The target is a bacterial DUF924 domain-containing protein, with this sequence: MADSHPQARQVLDYWFTQLTPKDWFRKSDALDGQLRERFAARLEQALACELWEWRASVGGRLAEILLLDQFARNIHRDTPRAFSGDNLALALSQQAVTLGDLDCLPLAWQPFAIMPWMHSESLRIHEHAEQLFARPGLEHTLRYEHLHADIVRRFGRYPHRNAILGRESTPEEIAFLGQPGSSF

The starting design is a 72-residue minibinder: SQEKFPFLMSFMLYIYPEIEDDDMFDEVWDFFEKKADSLTDEEQLNMSHEEFDALLEQGRKVIEEYRKRKNQ

Co-folded model of the target and the binder:
Amino acid sequence: MADSHPQARQVLDYWFTQLTPKDWFRKSDALDGQLRERFAARLEQALACELWEWRASVGGRLAEILLLDQFARNIHRDTPRAFSGDNLALALSQQAVTLGDLDCLPLAWQPFAIMPWMHSESLRIHEHAEQLFARPGLEHTLRYEHLHADIVRRFGRYPHRNAILGRESTPEEIAFLGQPGSSF
Amino acid sequence: SQEKFPFLMSFMLYIYPEIEDDDMFDEVWDFFEKKADSLTDEEQLNMSHEEFDALLEQGRKVIEEYRKRKNQ
């Protein structure tokens, strides 16, 4: 991703080179703090749409998606602000897909470019996401997308977000939330 | 490493919501990492849904055994 904006390369280097995959799945106050210290200002710029220059390259587009979709969830964990970049990240991901970015990314990086589709609470978005995750090497991730789409098909949203977002759960959603694995 | 990331990521996406603390995370991660090390890159990439589901269940057994020890 040598052609990316220098600050976008810092995002990619931190996430994919300095961190390990183990770090991506560990809930860690220390990691959340480091992401906040290093990238909270960049996240605010991304949320204000000030990083349009990053969109000139595959790496720049992915870095902006990472800020809005992934880093926001670490920096603003358990608050509504964790989700505030989701619509913009999805729009950027839609453009990245149209531009053919997935064919330019290492297999390990591809899920992050299309994760905003999985994070959407729109059934129509999930109906198209299944095709995107049906790529060579993502077969088990596709099954994971199907599970997410089923939740949105059933409820029209992710019930585990209701408390965070101040949304009242329906009786059916309350029953679902009582099941193991209903939060993620 | 980057070479085994798709394998590890696939399992962790399913199981990470079931992980309750850092020590459990380490045991589950170490289980899948050892399995990845025992397989070639081609074997990891071409794992069938049935093989995947069986290995995922073994990872869940790691969680169950951890819970028993923690409660003792």
């Amino acid at each position: 991703m040598a052609d990316s904006h220098p600050q976008a390369r810092q995002v990619l280097d931190y996430w994919f080179t300095q961190l390990t995959p183990k770090d991506w799945f560990r809930k860690s106050d220390a990691l959340d703090g480091q992401l906040r210290e290093r990238f909270a200002a960049r996240l605010e710029q991304a949320l204000a749409c000030e990083l349009w220059e990053w969109r000139a390259s595959v790496g720049g587009r992915l870095a902006e998606i990472l800020l809005l979709d992934q880093f926001a969830r670490n920096i603003h964990r358990d608050t509504p602000r964790a989700f505030s970049g989701d619509n913009l990240a999805l729009a950027l991901s839609q453009q990245a897909v149209t531009l053919g970015d997935l064919d330019c990314l290492p297999l390990a990086w591809q899920p992050f470019a299309i994760m905003p589709w999985m994070h959407s609470e729109s059934l129509r978005i999930h109906e198209h996401a299944e095709q995107l995750f049906a790529r060579p090497g993502l077969e088990h991730t596709l099954r994971y997308e199907h599970l997410h789409a089923d939740i949105v098909r059933r409820f029209g949203r992710y019930p585990h977000r209701n408390a965070i977002l101040g949304r009242e759960s329906t009786p059916e959603e309350i029953a679902f939330l009582g099941q193991p694995g209903s939060s993620f | 490493s980057q070479e085994k990331f798709p394998f590890l990521m696939s399992f962790m996406l399913y199981i990470y919501p079931e992980i309750e603390d850092d020590d459990m995370f380490d045991e589950v991660w170490d289980f899948f990492e050892k399995k990845a090390d025992s397989l070639t890159d081609e074997e990891q990439l071409n794992m069938s849904h049935e093989e995947f589901d069986a290995l995922l269940e073994q990872g869940r057994k790691v969680i169950e055994e951890y819970r028993k020890r923690k409660n003792q």

One side of the site is formed by target residues Pro21 to Lys27, including the aromatic Phe25 and the positively charged Lys22 and Arg26. Nearby is a hydrophobic patch of target Leu107, Ala108, Pro111 and Phe112, and a further target helix presents His140, Arg143 and Tyr144. The binder's first helix touches all these regions, its second faces the Lys22 side, and its fourth meets His140 and Arg143. Both chains have a Phe25, so keep the two apart as you read.

All structures here are models, and every effect on binding is calculated, not measured. Each trial alters the template, meaning the best design so far, and is compared with it.

Trial 1 makes the change Y16N, and predicted binding is much stronger. In the binder's first helix, Tyr16 simply rests against target Phe25. Asn16 keeps that contact and also forms a hydrogen bond to the same residue's backbone. The likely lesson is that a short amide places its polar atoms where the main chain can use them, which the long tyrosine does not. Y16N enters the template.

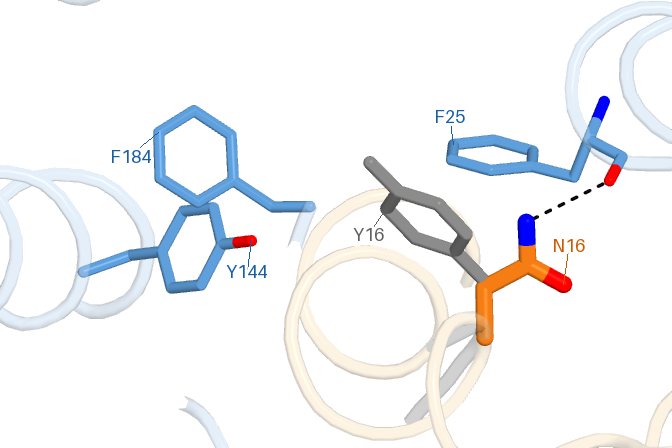
Y16N is shown with the old side chain in gray, the new one in orange, and target Phe25, Tyr144 and Phe184 in blue. The close-ups each come from a single predicted structure, whose polar contacts are dashed; the text follows the consensus of the predictions, so the two can differ.

Trial 2 combines M12F/D22N/H49D and leaves predicted binding about the same. Binder Phe12 lies against target Phe25, as the methionine did. Binder Asn22 trades a salt bridge with target Arg26 for packing against it and a hydrogen bond to the backbone of target Lys27. In the fourth helix, Asp49 stays in contact with target Arg143 and adds a salt bridge to it. The changes could each be neutral or could offset one another, and none is kept.

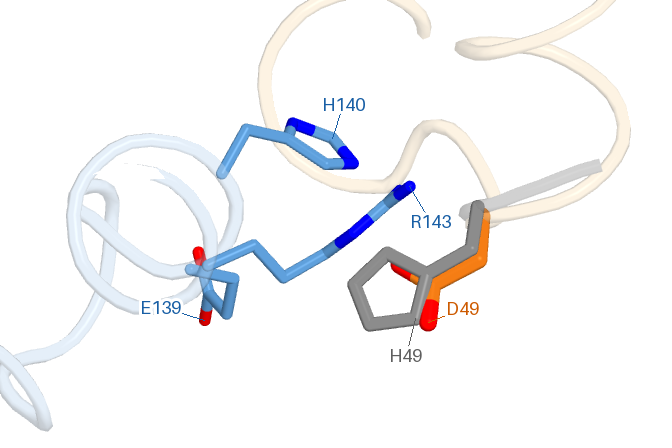
H49D is shown beside target Glu139, His140 and Arg143.

Trial 3, F25H, is expected to give a weaker binder. From the second helix, binder Phe25 nestles against target Lys22, Phe25 and Arg26. Histidine gains a hydrogen bond to the Lys22 backbone but loses touch with target Phe25, and binder Asn16 loses its hydrogen bond too. New contacts elsewhere, including a salt bridge from binder Asp30 to target Lys22, apparently cannot make up for a smaller, more polar ring. The template keeps phenylalanine.

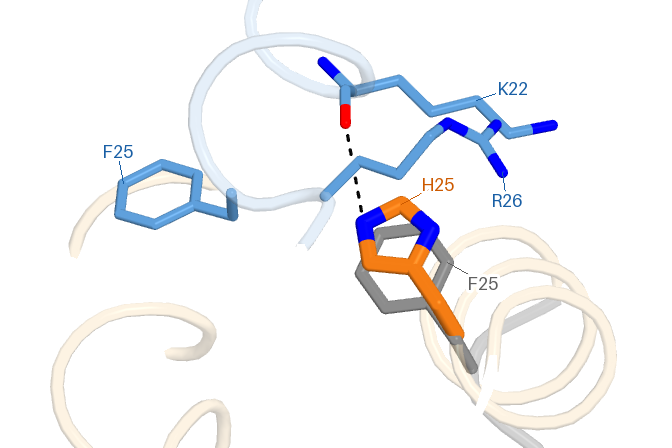
F25H on the binder appears with target Lys22, Phe25 and Arg26.

Trial 4 tries F25Y at the same position, and predicted binding is weaker. Tyrosine preserves the phenylalanine's packing partners and adds a hydrogen bond to the backbone of target Lys22, so the local contacts do not explain the loss. Farther away, binder Tyr14 and Met47 lose their hydrogen bonds to target His140. Taken with histidine, this suggests that accommodating a polar ring here disturbs other parts of the interface. The change is dropped.

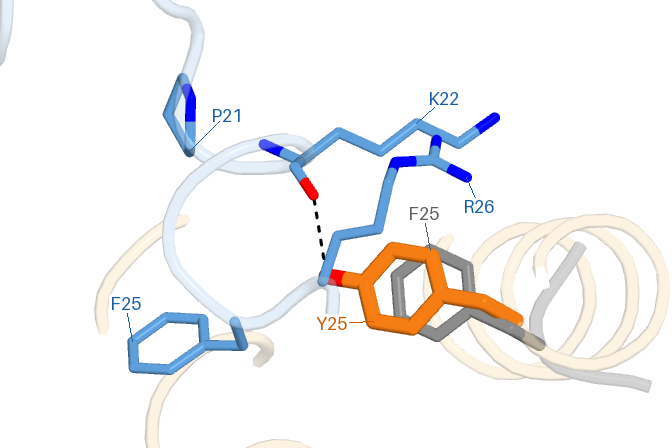
F25Y on the binder is drawn among target Pro21, Lys22, Phe25 and Arg26.

In trial 5, D26A weakens predicted binding. Asp26, in the binder's second helix, forms salt bridges with target Lys22 and Arg26, whereas alanine makes no lasting contact with the target. A negative charge probably suits this spot because it can pair with both positive neighbors. Asp26 stays.

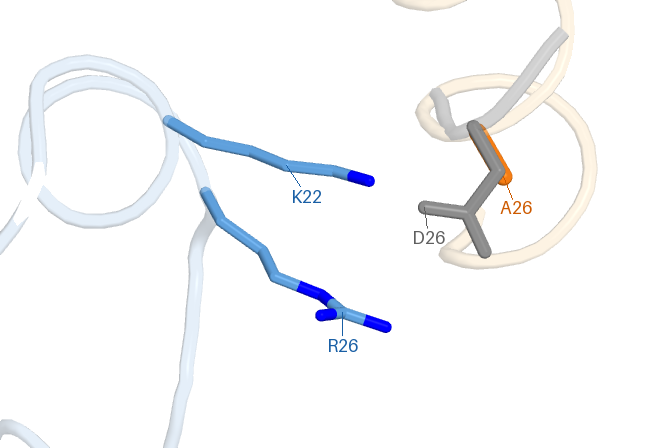
D26A is shown with target Lys22 and Arg26.

Trial 6 introduces L13F, which is expected to make a stronger binder. Leu13, in the first helix, touches target Phe25 and Tyr144 and hydrogen-bonds to the latter through its own backbone. Phenylalanine retains all of this and also reaches target Pro111, Met115 and Thr141. The broad ring seems to fill a largely hydrophobic hollow that leucine leaves partly empty. The template now carries L13F/Y16N.

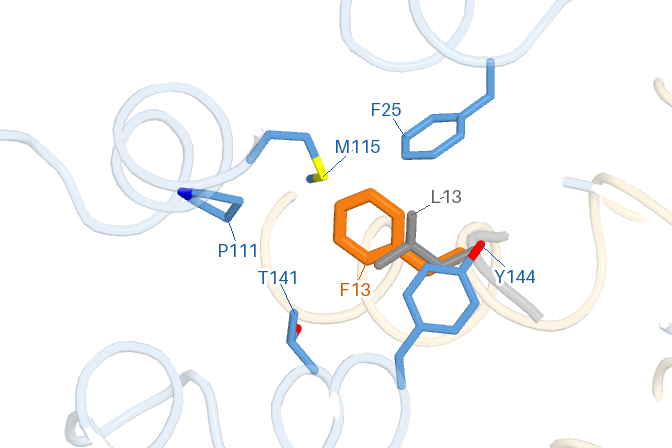
L13F is surrounded by target Phe25, Pro111, Met115, Thr141 and Tyr144.

Trial 7 makes D22N alone, and predicted binding is essentially unchanged. As in trial 2, this second-helix position gives up its salt bridge with target Arg26, leans on that residue instead, and hydrogen-bonds to the backbone of target Lys27. The exchange appears to be even, in contrast to D26A, where nothing replaced the lost salt bridges. The template retains Asp22.

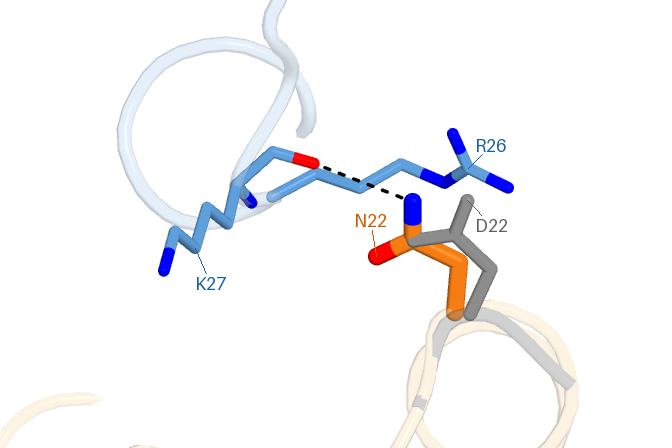
D22N is drawn next to target Arg26 and Lys27.

With Y14F/N16L/D22N, trial 8 gives weaker predicted binding. Lacking the hydroxyl, binder Phe14 cannot hydrogen-bond to the backbone of target His140 and Tyr144, though it still lies along that helix. Binder Leu16 likewise touches target Phe25 without bonding to its backbone, while Asn22 repeats its earlier exchange. Binder Phe13 also loses its contact with target Pro111 and its hydrogen bond to Tyr144. The missing hydrogen bonds are a plausible cause, but this trial cannot divide the loss among the changes. All are discarded.

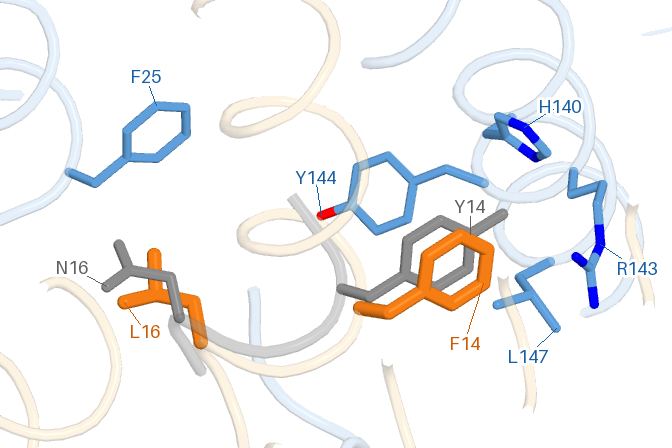
Y14F and N16L appear with target Phe25, His140, Arg143, Tyr144 and Leu147.

Trial 9 is D53Q, and the result is expected to be a much weaker binder. Asp53 ties the binder's fourth helix to target Arg143 through a salt bridge, while the neutral glutamine finds no stable partner. Contacts shift in the first helix as well, with binder Pro6 and Met9 leaving target Ala108, and binder Phe13 leaving target Pro111. The charge pair may therefore help to seat the whole binder. Asp53 remains in the template.

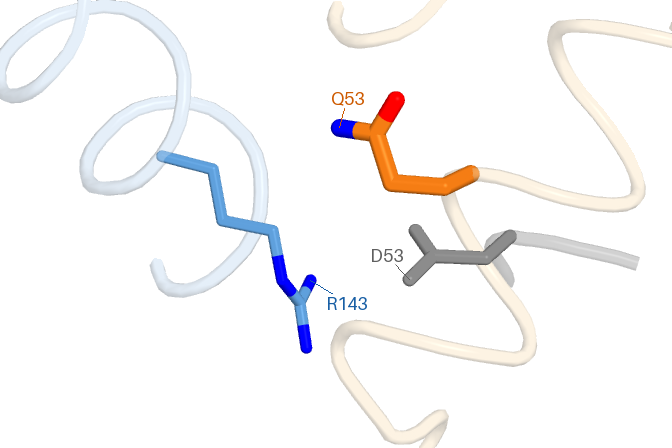
D53Q is shown opposite target Arg143.

Trial 10 substitutes F13M, and predicted binding becomes weaker. Methionine keeps the contacts with target Phe25, Thr141 and Tyr144 but misses Pro111 and Met115. Since leucine misses them too, hydrophobicity alone seems insufficient here, and the size and shape of the ring probably matter. Binder Phe13 is retained.

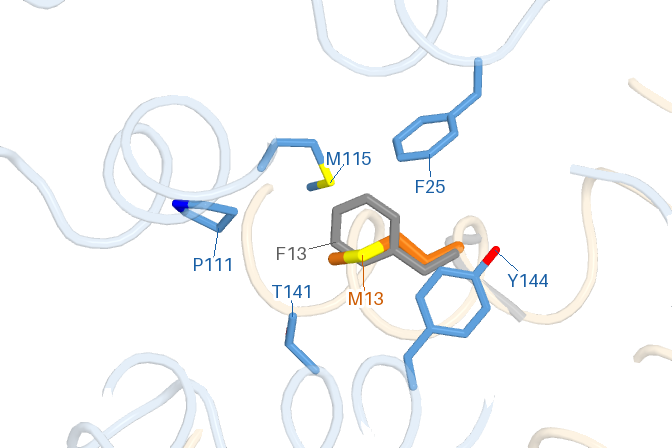
F13M is drawn with target Phe25, Pro111, Met115, Thr141 and Tyr144.

Trial 11 takes M12F by itself, and predicted binding is stronger. Both side chains contact only target Phe25, although an aromatic ring may fit against it more snugly. Along the same helix, binder Met9 gains contact with target Pro21, and binder Tyr14 with target His140. Trial 2 included this change without a net gain, perhaps because of the accompanying changes or the different template. M12F is carried forward.

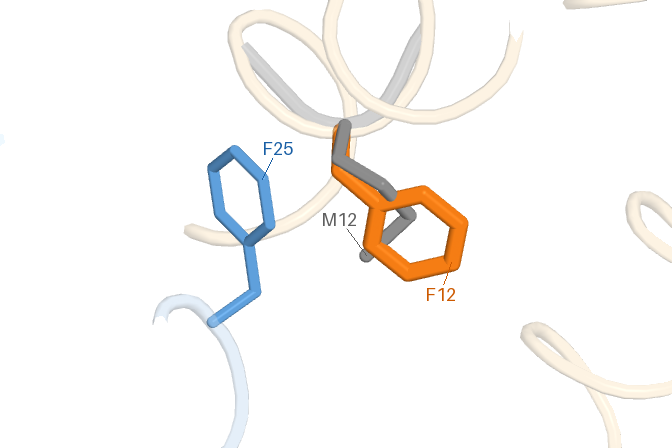
M12F is shown against target Phe25.

In trial 12, N16L makes predicted binding much weaker. Leucine is close to asparagine in size and still touches target Phe25, but its side chain cannot form the hydrogen bond to the backbone. Binder Met9, Phe13 and Tyr14 also lose some packing. Tyrosine and leucine both lack this bond and both fare far worse than asparagine, which is good reason to infer that the bond matters. The template keeps Asn16.

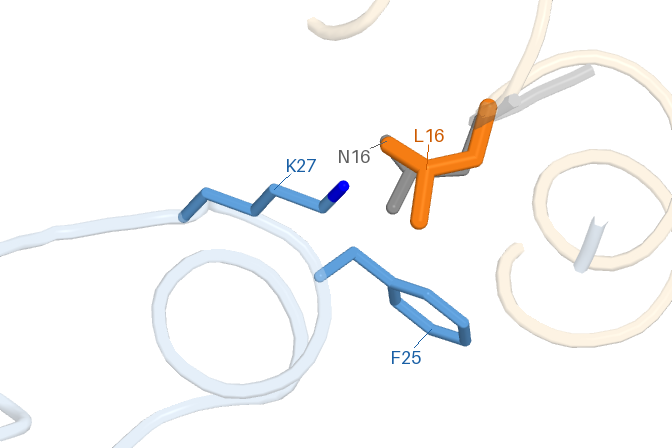
N16L appears beside target Phe25 and Lys27.

Trial 13 brings in Y14H, with predicted binding staying about level. Histidine preserves the hydrogen bond to the backbone of target His140 but not that to Tyr144. Its packing moves from target His140, Tyr144 and Leu147 to Arg143 and Tyr144, and binder Phe13 loses its backbone hydrogen bond. A ring that can still bond to His140 may be enough at this position. With no gain, Tyr14 stays.

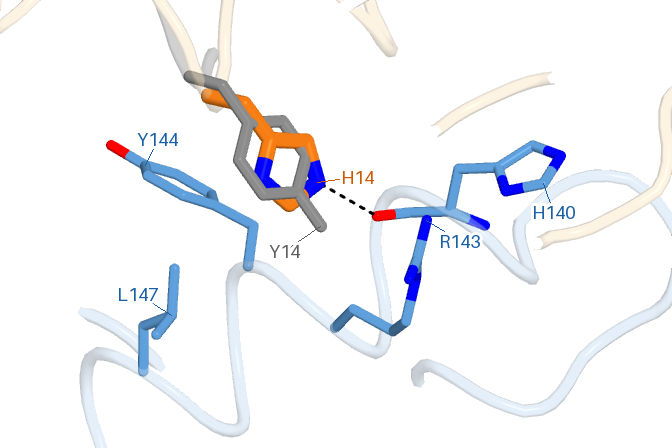
Y14H is drawn alongside target His140, Arg143, Tyr144 and Leu147.

Trial 14 combines P6V/F12M/D22N and is expected to yield a stronger binder. Binder Val6 touches target Leu107 and Ala108 as proline did, Met12 remains against target Phe25, and Asn22 makes its familiar exchange. Binder Gln2 now meets target Pro106 and hydrogen-bonds to the backbone of Leu107 and Ala108, although binder Met9 and Phe13 lose some packing.

Proline constrains the backbone and lacks an amide hydrogen, so replacing it may let the start of the helix settle against the target. That reading fits the earlier trials, where D22N was neutral and methionine trailed phenylalanine at position 12, but without a test of P6V alone the credit belongs to the set. All three changes enter the template.

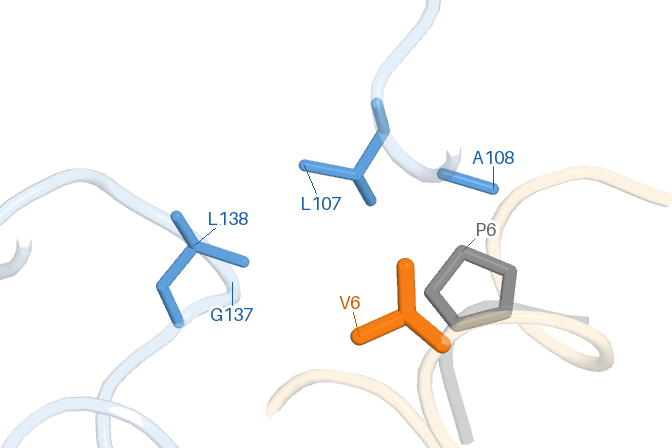
P6V is shown with target Leu107, Ala108, Gly137 and Leu138.

Trial 15 makes F13Y, and predicted binding hardly moves. Tyrosine contacts the same target residues, Phe25, Met115, Thr141 and Tyr144, and keeps the backbone hydrogen bond to Tyr144. Its hydroxyl gains no bonding partner on the target, consistent with the ring doing the work. The template keeps Phe13.

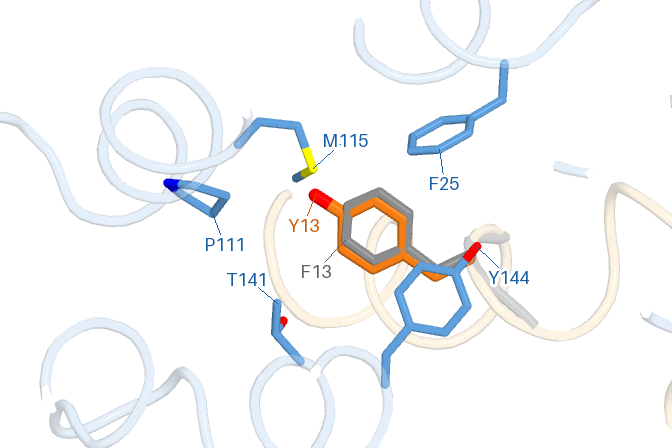
F13Y appears among target Phe25, Pro111, Met115, Thr141 and Tyr144.

The best design overall is that of trial 14, which differs from the start by P6V/L13F/Y16N/D22N and has a confidently modelled interface. Its predicted binding is much stronger than that of the starting design, and its sequence is: SQEKFVFLMSFMFYINPEIEDNDMFDEVWDFFEKKADSLTDEEQLNMSHEEFDALLEQGRKVIEEYRKRKNQ

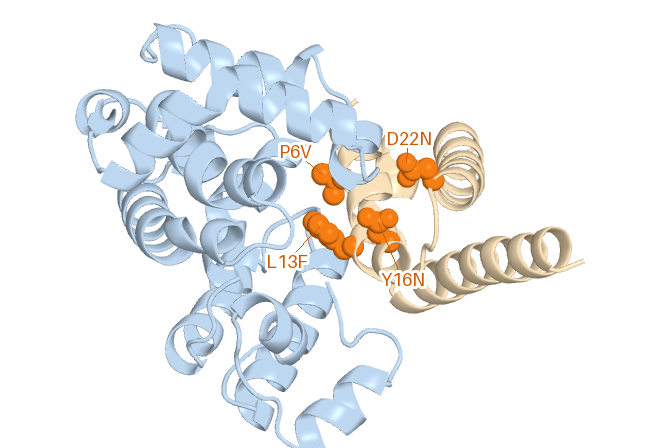
The whole final complex is shown with the target in pale blue, the binder in pale orange, and the side chains that differ from the start as orange spheres.

For this target, the predictions favor a first helix that combines hydrophobic packing with hydrogen bonds to the target's backbone. Binder position 13 does best with an aromatic ring, phenylalanine or tyrosine, reaching target Met115, and position 16 with an asparagine that bonds to the backbone of target Phe25. Position 14 accepts tyrosine or histidine, both of which bond to the backbone of target His140. Valine at position 6 is supported only as part of a combination. Phenylalanine at position 12 helps as a single change, although the best design has methionine.

On the other helices, the predictions favor phenylalanine at binder position 25, aspartate at 26 facing target Lys22 and Arg26, and aspartate at 53 facing target Arg143. Position 22 takes aspartate or asparagine about equally well. They argue against removing the charge at 26 or 53, placing a polar ring at 25, using leucine or methionine at 13, or trading the amide at 16 for a side chain that only packs.